# Replacements in an antibody Fv modelled against a LigA-related protein

A helical tryptophan, next to a lysine and near a pair of arginines, is the most distinctive residue of this site on the DNA ligase LigA-related protein from Heyndrickxia sporothermodurans. Every structure and binding outcome described here is computed, not measured.

Target: MKSPDEIKTLIKRRRRQLTVHSFGYYRLNDNIIDDHTFDKWSNELVQLQQEYPELAKQVELHEYFESFDGSTGFDLPTHLPWVADVWYKLKRYMKEEV

Starting Fv: VH: EVQLVQSGAEVKKPGASVKVSCKASGYTFAKYFLYWVRQAPGQGLEWIGEIETFDGYTNFNEKFKSRATLTVDTSTSTAYLELSSLRSEDTAVYYCARFGSYSYWGQGTLVTVSS VL: DIQMTQSPSSLSASVGDRVTITCKASQNINRSLAWFQQKPGKAPKGLIYSASKLQSGVPSRFSGSGSGTDFTLTISSLQPEDFATYYCQQDFSSTWTFGQGTKVEIK

Structure prediction before any mutation:
């Protein structure tokens, strides 16, 4: 059984990942990850938030994810300044890996 | 072509540790998770854990969390599973895998734990 | 953990038969279910992902259906190379689980 802190850490990670990759997809028409990975993250986050709603409320971006049902990332907060910064950092890292 | 090539078979005594490698090629290593699954002789598949290859974030089956370590070396596109405090019930074939809209599995690494 | 229960545990069939294997999840997993084939001494091979999407290179005689808790793998006309063990697997939660397997044997 995961601890409360581990659950909150995973919720935070998935919220941030979905937001960052939605930025690339919807604002730049550019995918770093495949759709299966995005779908896996989406489904996992929905399950965690349904199972641990009290912990989910304590994690950043909750106001943007409380109605998230996993169907789309279109309405996620891709406008937040850190999102673009993280996306370009990931894109650069992926390029150097090649 | 995507390939996952694992290290060779190991024979260990109870209480020892084993480290299995999985070298990936044919795709951008950091783009996909790597998963570890094992199969005891005559048994089904059992998930051990996963590693997000970009930054090394791991998620484990609770059964293995205290004894398993997953790491990656992005410079060589290689993932590692280390399992400590081995017991006879850890005798299994250990697989690395990359999942997506197409799945790829390593050839498997037999780890035998016997006194 | 989400329990995955396959039925039957084994079956015998002839070449050309229609084969159906079921997988039941202990809770709703939406469509987050995959099917794998494994032959003796070999690594598993992916067949179906997202309950019904055929993986590339997999023959069209394989199909998957279902959502929620009840899922089915169908082989419309069994071929000699299809004698193997089949596993379902959920990737809905952060903790993956597999069904116990269904062995398809030659009659």
């Amino acid at each position: 059984m995961k601890s409360p802190d581990e659950i909150k850490t995973l919720i935070k990670r998935r919220r941030r990942q979905l937001t960052v990759h939605s930025f690339g997809y919807y604002r730049l028409n550019d995918n770093i990850i495949d759709d299966h990975t995005f779908d896996k993250w989406s489904n996992e986050l929905v399950q965690l938030q349904q199972e641990y709603p009290e912990l989910a409320k304590q994690v950043e971006l909750h106001e943007y994810f409380e109605s998230f049902d996993g169907s789309t990332g279109f309405d996620l907060p891709t406008h937040l300044p850190w999102v673009a910064d993280v996306w370009y950092k990931l894109k650069r890292y992926m390029k150097e890996e090649v | 072509e995507v390939q996952l090539v694992q290290s060779g078979a190991e024979v260990k005594k109870p209480g020892a540790s084993v480290k299995v490698s999985c070298k990936a090629s044919g795709y951008t290593f950091a783009k996909y998770f790597l998963y570890w699954v094992r199969q005891a002789p005559g048994q089904g598949l059992e998930w051990i854990g996963e590693i997000e290859t970009f930054d090394g974030y791991t998620n484990f089956n609770e059964k293995f969390k205290s004894r398993a370590t997953l790491t990656v070396d992005t410079s060589t596109s290689t993932a590692y599973l280390e399992l400590s405090s081995l017991r006879s019930e850890d005798t299994a074939v250990y697989y690395c895998a990359r999942f997506g809209s197409y799945s790829y599995w390593g050839q498997g690494t037999l780890v035998t734990v016997s006194s | 953990d989400i329990q995955m229960t396959q039925s039957p545990s084994s079956l015998s069939a002839s070449v050309g038969d229609r084969v159906t294997i079921t997988c039941k999840a202990s809770q709703n997993i939406n469509r987050s279910l995959a099917w794998f084939q494994q032959k003796p001494g070999k690594a598993p091979k992916g067949l179906i992902y997202s309950a019904s999407k055929l993986q590339s290179g997999v023959p069209s005689r394989f199909s998957g259906s279902g959502s929620g808790t009840d899922f089915t793998l169908t082989i419309s006309s069994l071929q000699p190379e299809d004698f193997a063990t089949y596993y379902c697997q959920q990737d809905f939660s952060s903790t993956w689980t597999f069904g116990q397997g269904t062995k398809v044997e030659i009659k």

Numbering is sequential along each chain, not by an antibody scheme. Binder residues are marked heavy or light, and all others are the target's. Initially, heavy CDR-H1 and CDR-H2 meet the tryptophan, W41, and the arginines, R13 and R14, while the light chain lies along K40, N43, E44 and Q47.

## Round 1: F to I at heavy position 33

The heavy I33 variant should bind the target far more tightly than the running best, here the starting design. In CDR-H1, heavy F33 rests against W41, whereas isoleucine touches both W41 and K40. A compact, branched side chain probably fits this spot better than a ring, although heavy K31 loses contact with target I33. The replacement is carried forward.

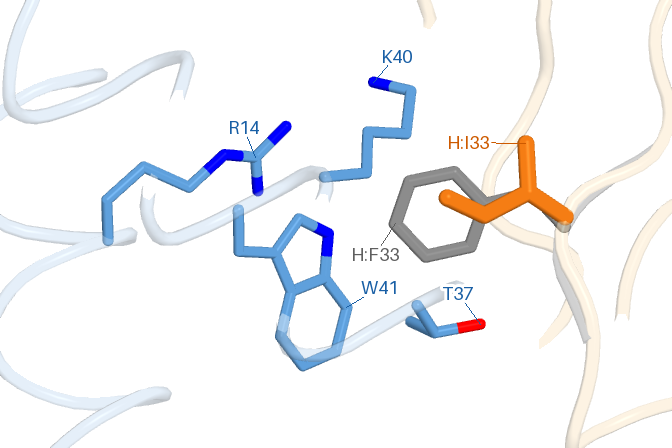
F to I at heavy position 33 near target K40 and W41, with the old side chain gray, the new one orange and target residues blue. Throughout, dashed lines are the polar contacts of just the one model drawn; the text counts only contacts that most of the models share.

## Round 2: A to L at heavy position 30, K to N at heavy 31, G to S at heavy 100

Given heavy L30, N31 and S100, the variant is expected to fall short of the running best in binding. Leucine keeps alanine's contact with E97 but loses M94. Asparagine preserves lysine's hydrogen bond to the I32 backbone, and serine, like glycine, only grazes D34 and H36. The lost packing may matter, but no replacement is isolated.

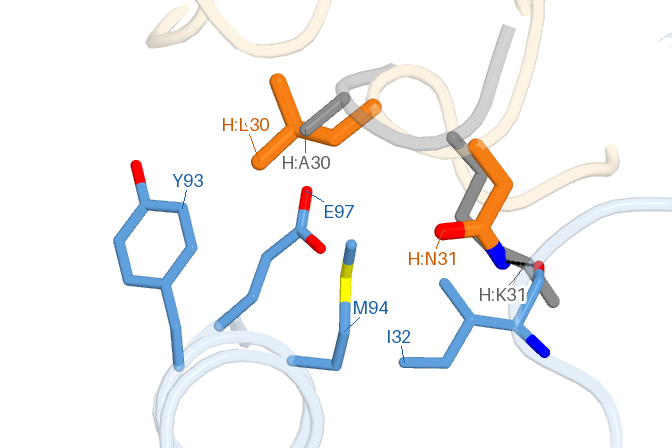
A to L at heavy position 30 and K to N at heavy 31, near target I32, M94 and E97.

## Round 3: E to I at heavy position 52, S to L at light 32, S to Y at light 94

With the running best as the baseline, heavy I52 with light L32 and Y94 sharply lowers predicted affinity. No reliable complex emerges. Heavy E52, in CDR-H2, forms salt bridges with R13 and R14 and a hydrogen bond to Q17, which isoleucine cannot supply. Leucine likewise cannot keep light S32's hydrogen bond to N43, and tyrosine adds bulk beside E44.

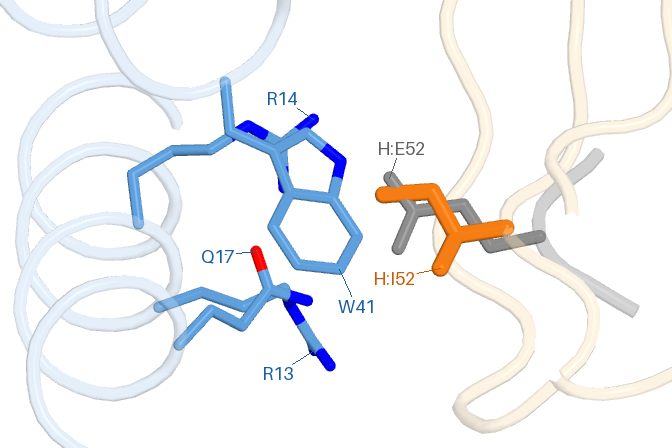
E to I at heavy position 52, near target R13, R14, Q17 and W41.

## Round 4: F to P at heavy position 29, D to Q at heavy 55

The computed effect of heavy P29 and Q55 on binding is strongly unfavorable, and the docking is uncertain. Glutamine lacks the charge that pairs heavy D55 with R13. Heavy F29 hardly reaches E97, but proline could distort CDR-H1, so either replacement may be responsible.

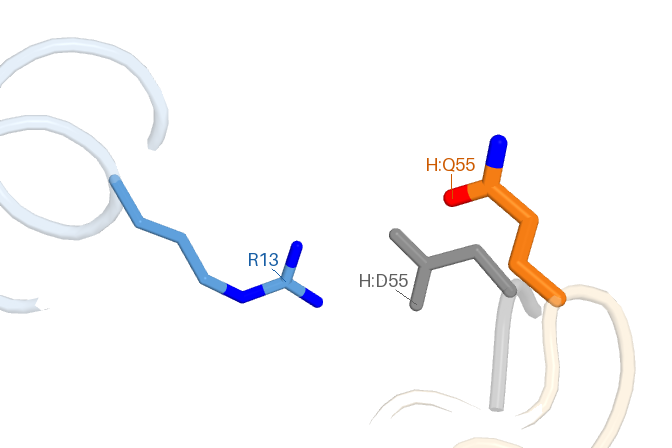
D to Q at heavy position 55 near target R13, with the variant superimposed on the earlier pose.

## Round 5: A to L at heavy position 30, Y to E at heavy 102, N to K at light 30

The variant with heavy L30, heavy E102 and light K30 should bind more tightly than the running best. Leucine now adds Y93 to alanine's contacts with M94 and E97. Light K30 brushes N43 and D69, where asparagine had no steady partner, and heavy 102 has none before or after. Broader nonpolar packing is a plausible cause, though the same leucine fared differently in round 2. All three are carried forward.

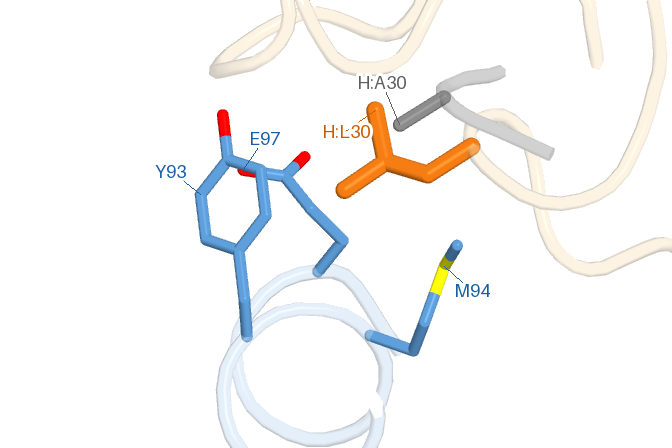
A to L at heavy position 30, near target Y93, M94 and E97.

## Round 6: L to K at heavy position 30, S to N at light 94

Given heavy K30 and light N94, the variant is expected to trail the running best in binding. Lysine keeps Y93 and M94 and hydrogen-bonds to the backbone of Y93 and E96, but its contact with E97 goes, as does heavy T28's with V98. Light 94 still touches E44. The new hydrogen bonds may not repay the cost of shielding a charge from water.

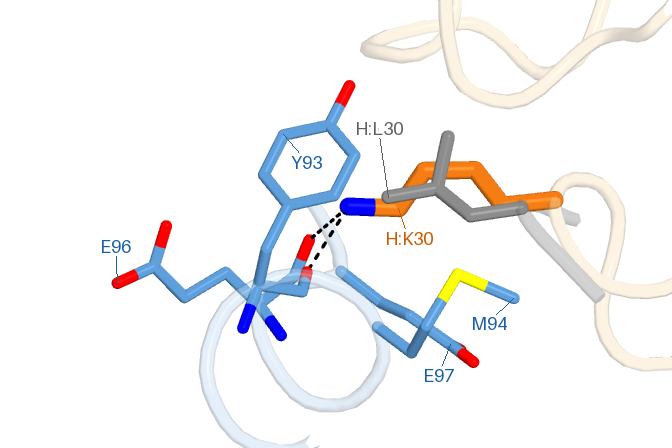
L to K at heavy position 30, near target Y93, M94, E96 and E97.

## Round 7: L to A at heavy position 30, I to H at heavy 33, K to N at light 30

Relative to the running best, heavy A30 and H33 with light N30 greatly reduce predicted affinity. Alanine gives up Y93 and M94, and asparagine loses the faint D69 contact. Histidine rests on W41 instead of K40, while heavy E52 loses its hydrogen bond and packing with W41. Alongside two reversions, the ring may be disturbing its neighbor.

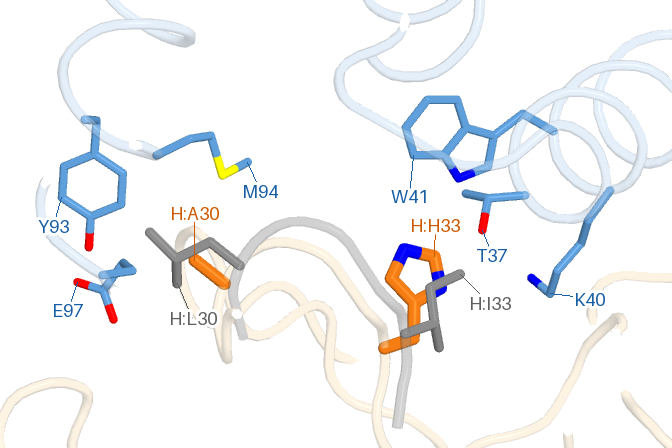
L to A at heavy position 30 and I to H at heavy 33, near target K40, W41, Y93 and M94.

## Round 8: K to Y at heavy position 31, I to Y at heavy 33, S to L at light 93

Heavy Y31 and Y33 with light L93 have a markedly unfavorable modelled effect on binding. Heavy Y31 adds M94 to the I32 contact, light L93 settles against Q47, and heavy Y33 hydrogen-bonds to R14 and W41. However, heavy E52 loses its hydrogen bonds to Q17 and W41, suggesting that the ring competes with the glutamate.

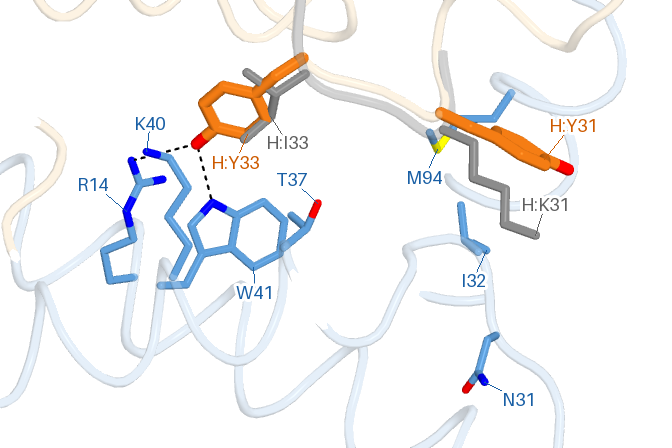
K to Y at heavy position 31 and I to Y at heavy 33, near target R14, I32, K40 and W41.

## Round 9: F to D at heavy position 54, Y to F at heavy 57, G to L at heavy 100

The heavy D54, F57 and L100 variant should bind much less tightly than the running best. Aspartate trades phenylalanine's packing against L90 and Y93 for a salt bridge with R13. Heavy F57 retains L10 and R13, and heavy L100, in CDR-H3, reaches H36 and T37. Uncovering the hydrophobic patch may outweigh these gains, and heavy E52 again loses its W41 hydrogen bond.

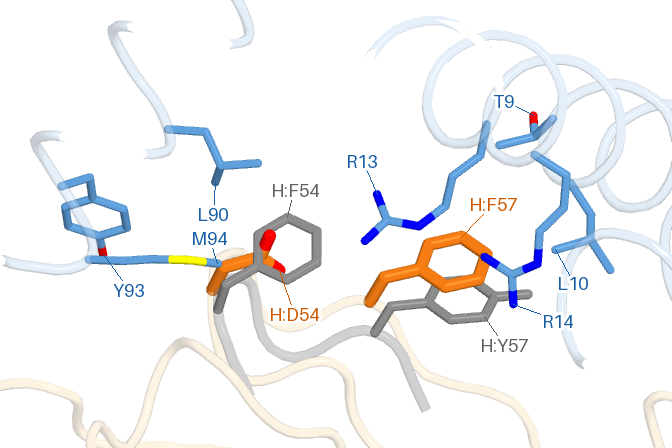
F to D at heavy position 54 and Y to F at heavy 57, near target L10, R13, L90 and Y93.

## Round 10: L to F at heavy position 30

Given heavy F30 alone, the variant is expected to bind less well than the running best. The ring keeps Y93 and E97 but misses M94, while heavy T28 and Y32 lose V98 and D34, respectively. Leucine's shape appears to suit this surface better than a larger, flat group.

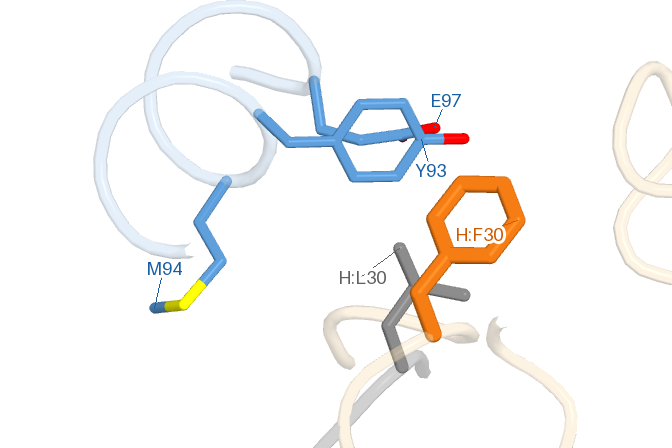
L to F at heavy position 30, near target Y93, M94 and E97.

## Round 11: L to F at heavy position 30, S to W at heavy 101, F to L at light 92

Against the running best, heavy F30 and W101 with light L92 lower predicted affinity substantially. Phenylalanine retains only M94, and light L92, in CDR-L3, keeps N43 but loses Q47. Tryptophan reaches D35 and H36, where serine had no steady contact, but may be too bulky for that polar surface.

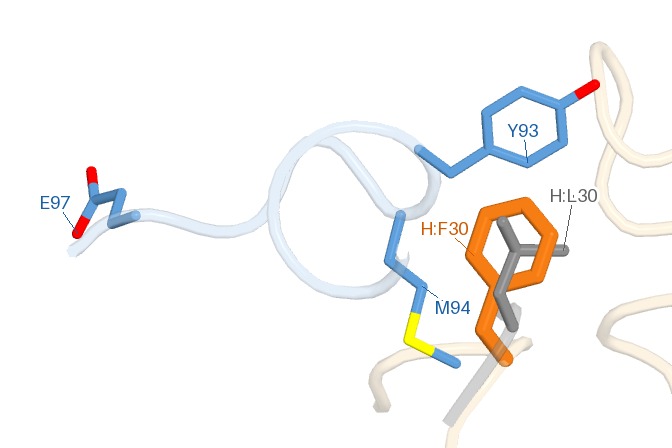
L to F at heavy position 30, near target Y93, M94 and E97.

## Round 12: Y to A at heavy position 57, G to L at heavy 100, F to W at light 92

The predicted effect of heavy A57 and L100 with light W92 on binding is very unfavorable, with no dependable pose. Alanine removes the ring lying against L10 and R13. The other replacements add bulk near D34 and H36 and near N43 and Q47, so both lost packing and crowding are possible.

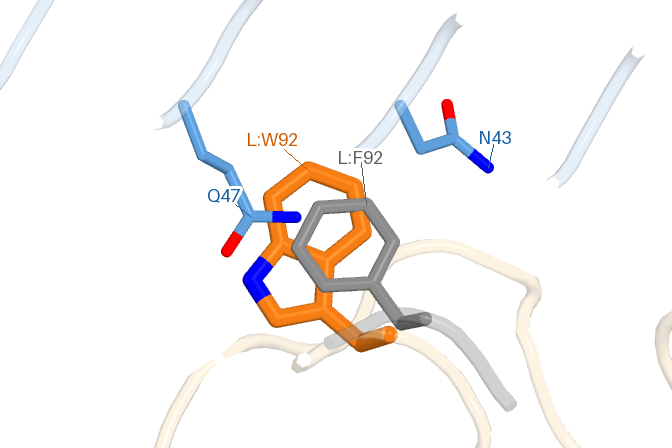
F to W at light position 92 near target N43 and Q47, with the variant superimposed on the earlier pose.

## Round 13: L to Y at heavy position 30, E to R at heavy 52, D to I at heavy 55

The heavy Y30, R52 and I55 variant should bind far more weakly than the running best. It cannot be placed with confidence. Both acids that pair with R13 are gone, and the new arginine would probably repel R13 and R14. Tyrosine also puts a ring where leucine fits against Y93 and M94.

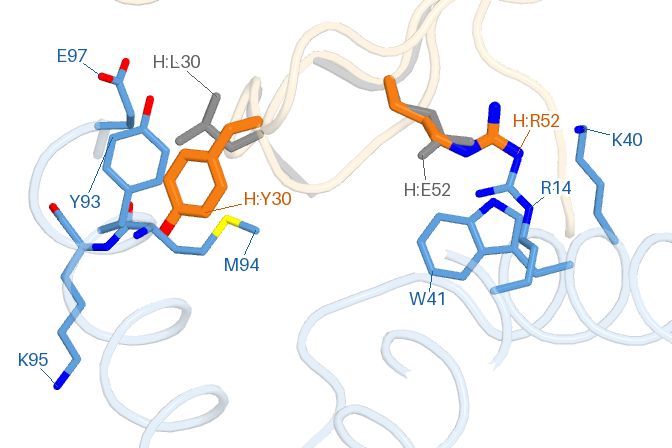
E to R at heavy position 52 and L to Y at heavy 30 near target R14, W41, Y93 and M94, superimposed on the earlier pose.

## Round 14: K to Y at heavy position 31, I to R at heavy 33, D to E at heavy 55

Given heavy Y31, R33 and E55, the variant is expected to fall well short of the running best in binding. Its pose is unresolved. Arginine would bring positive charge beside K40, a likely liability. Tyrosine adds a ring next to I32, and glutamate keeps the charge facing R13 but lengthens its reach.

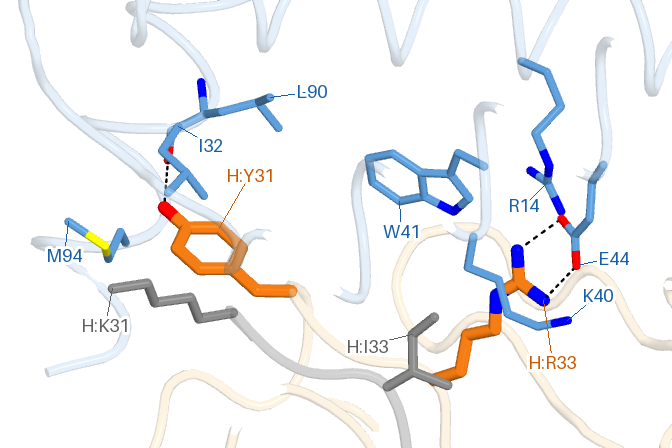
K to Y at heavy position 31 and I to R at heavy 33, near target R14, I32, K40 and W41.

## Round 15: S to N at heavy position 101, S to T at light 93

With the running best as the baseline, heavy N101 and light T93 raise predicted affinity. Asparagine newly skims D34, D35 and H36. Threonine lies against N43 and E44, whereas serine only grazed Q47. Heavy Y35 gains a hydrogen bond to K40, and light K30 and the light F92 backbone bond to N43, although light F92 loses Q47. These modest enlargements may improve the polar fit, and both are kept.

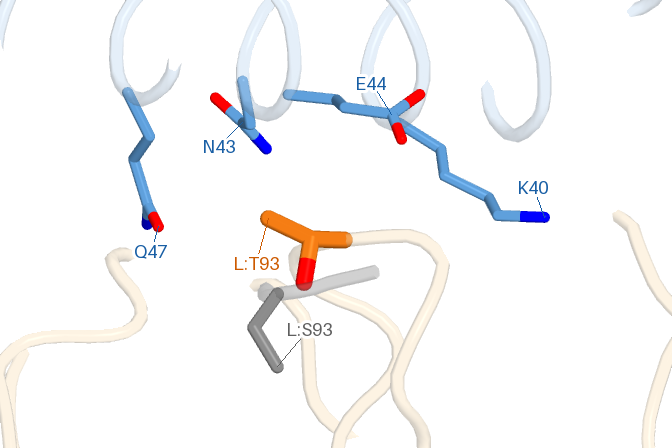
S to T at light position 93, near target K40, N43, E44 and Q47.

## The resulting design

The best design overall carries heavy L30, I33, N101 and E102 with light K30 and T93. Its interface is confidently modelled, and it is predicted to bind far better than the start.

Final Fv: VH: EVQLVQSGAEVKKPGASVKVSCKASGYTFLKYILYWVRQAPGQGLEWIGEIETFDGYTNFNEKFKSRATLTVDTSTSTAYLELSSLRSEDTAVYYCARFGNESYWGQGTLVTVSS VL: DIQMTQSPSSLSASVGDRVTITCKASQNIKRSLAWFQQKPGKAPKGLIYSASKLQSGVPSRFSGSGSGTDFTLTISSLQPEDFATYYCQQDFTSTWTFGQGTKVEIK

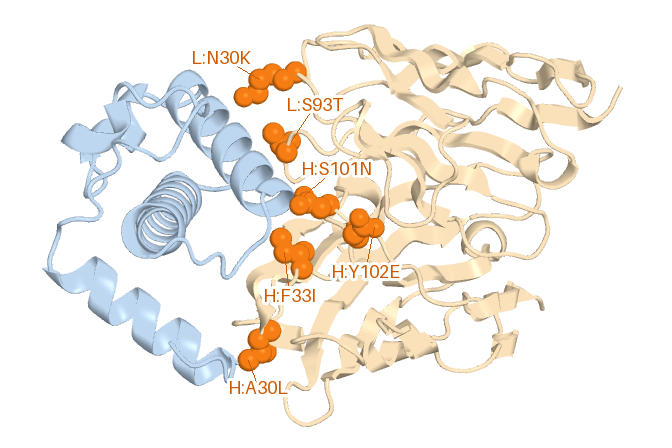
The final complex, with the target pale blue, the binder pale orange and side chains that differ from the start as orange spheres.

## What the target wants from a binder

The predictions favor acids at heavy 52 and 55 facing the R13 and R14 cluster, with heavy E50 and Y35 engaging K40. They favor aliphatic side chains in CDR-H1: isoleucine at heavy 33 against W41, and leucine at heavy 30 against Y93 and M94. Rings remain at heavy 54, over L90 and Y93, and heavy 57, over L10 and R13. Light 30 and 92 to 94 supply hydrogen bonds and close packing along N43 and E44.

The models argue against removing those acids or rings, placing positive charge near the arginines or K40, putting rings at heavy 30 or 33, and adding large side chains at heavy 100 or 101. Only the preferences for isoleucine at heavy 33 and leucine at heavy 30, each over phenylalanine, rest on single replacements. The others are inferred from combined changes or persistent contacts.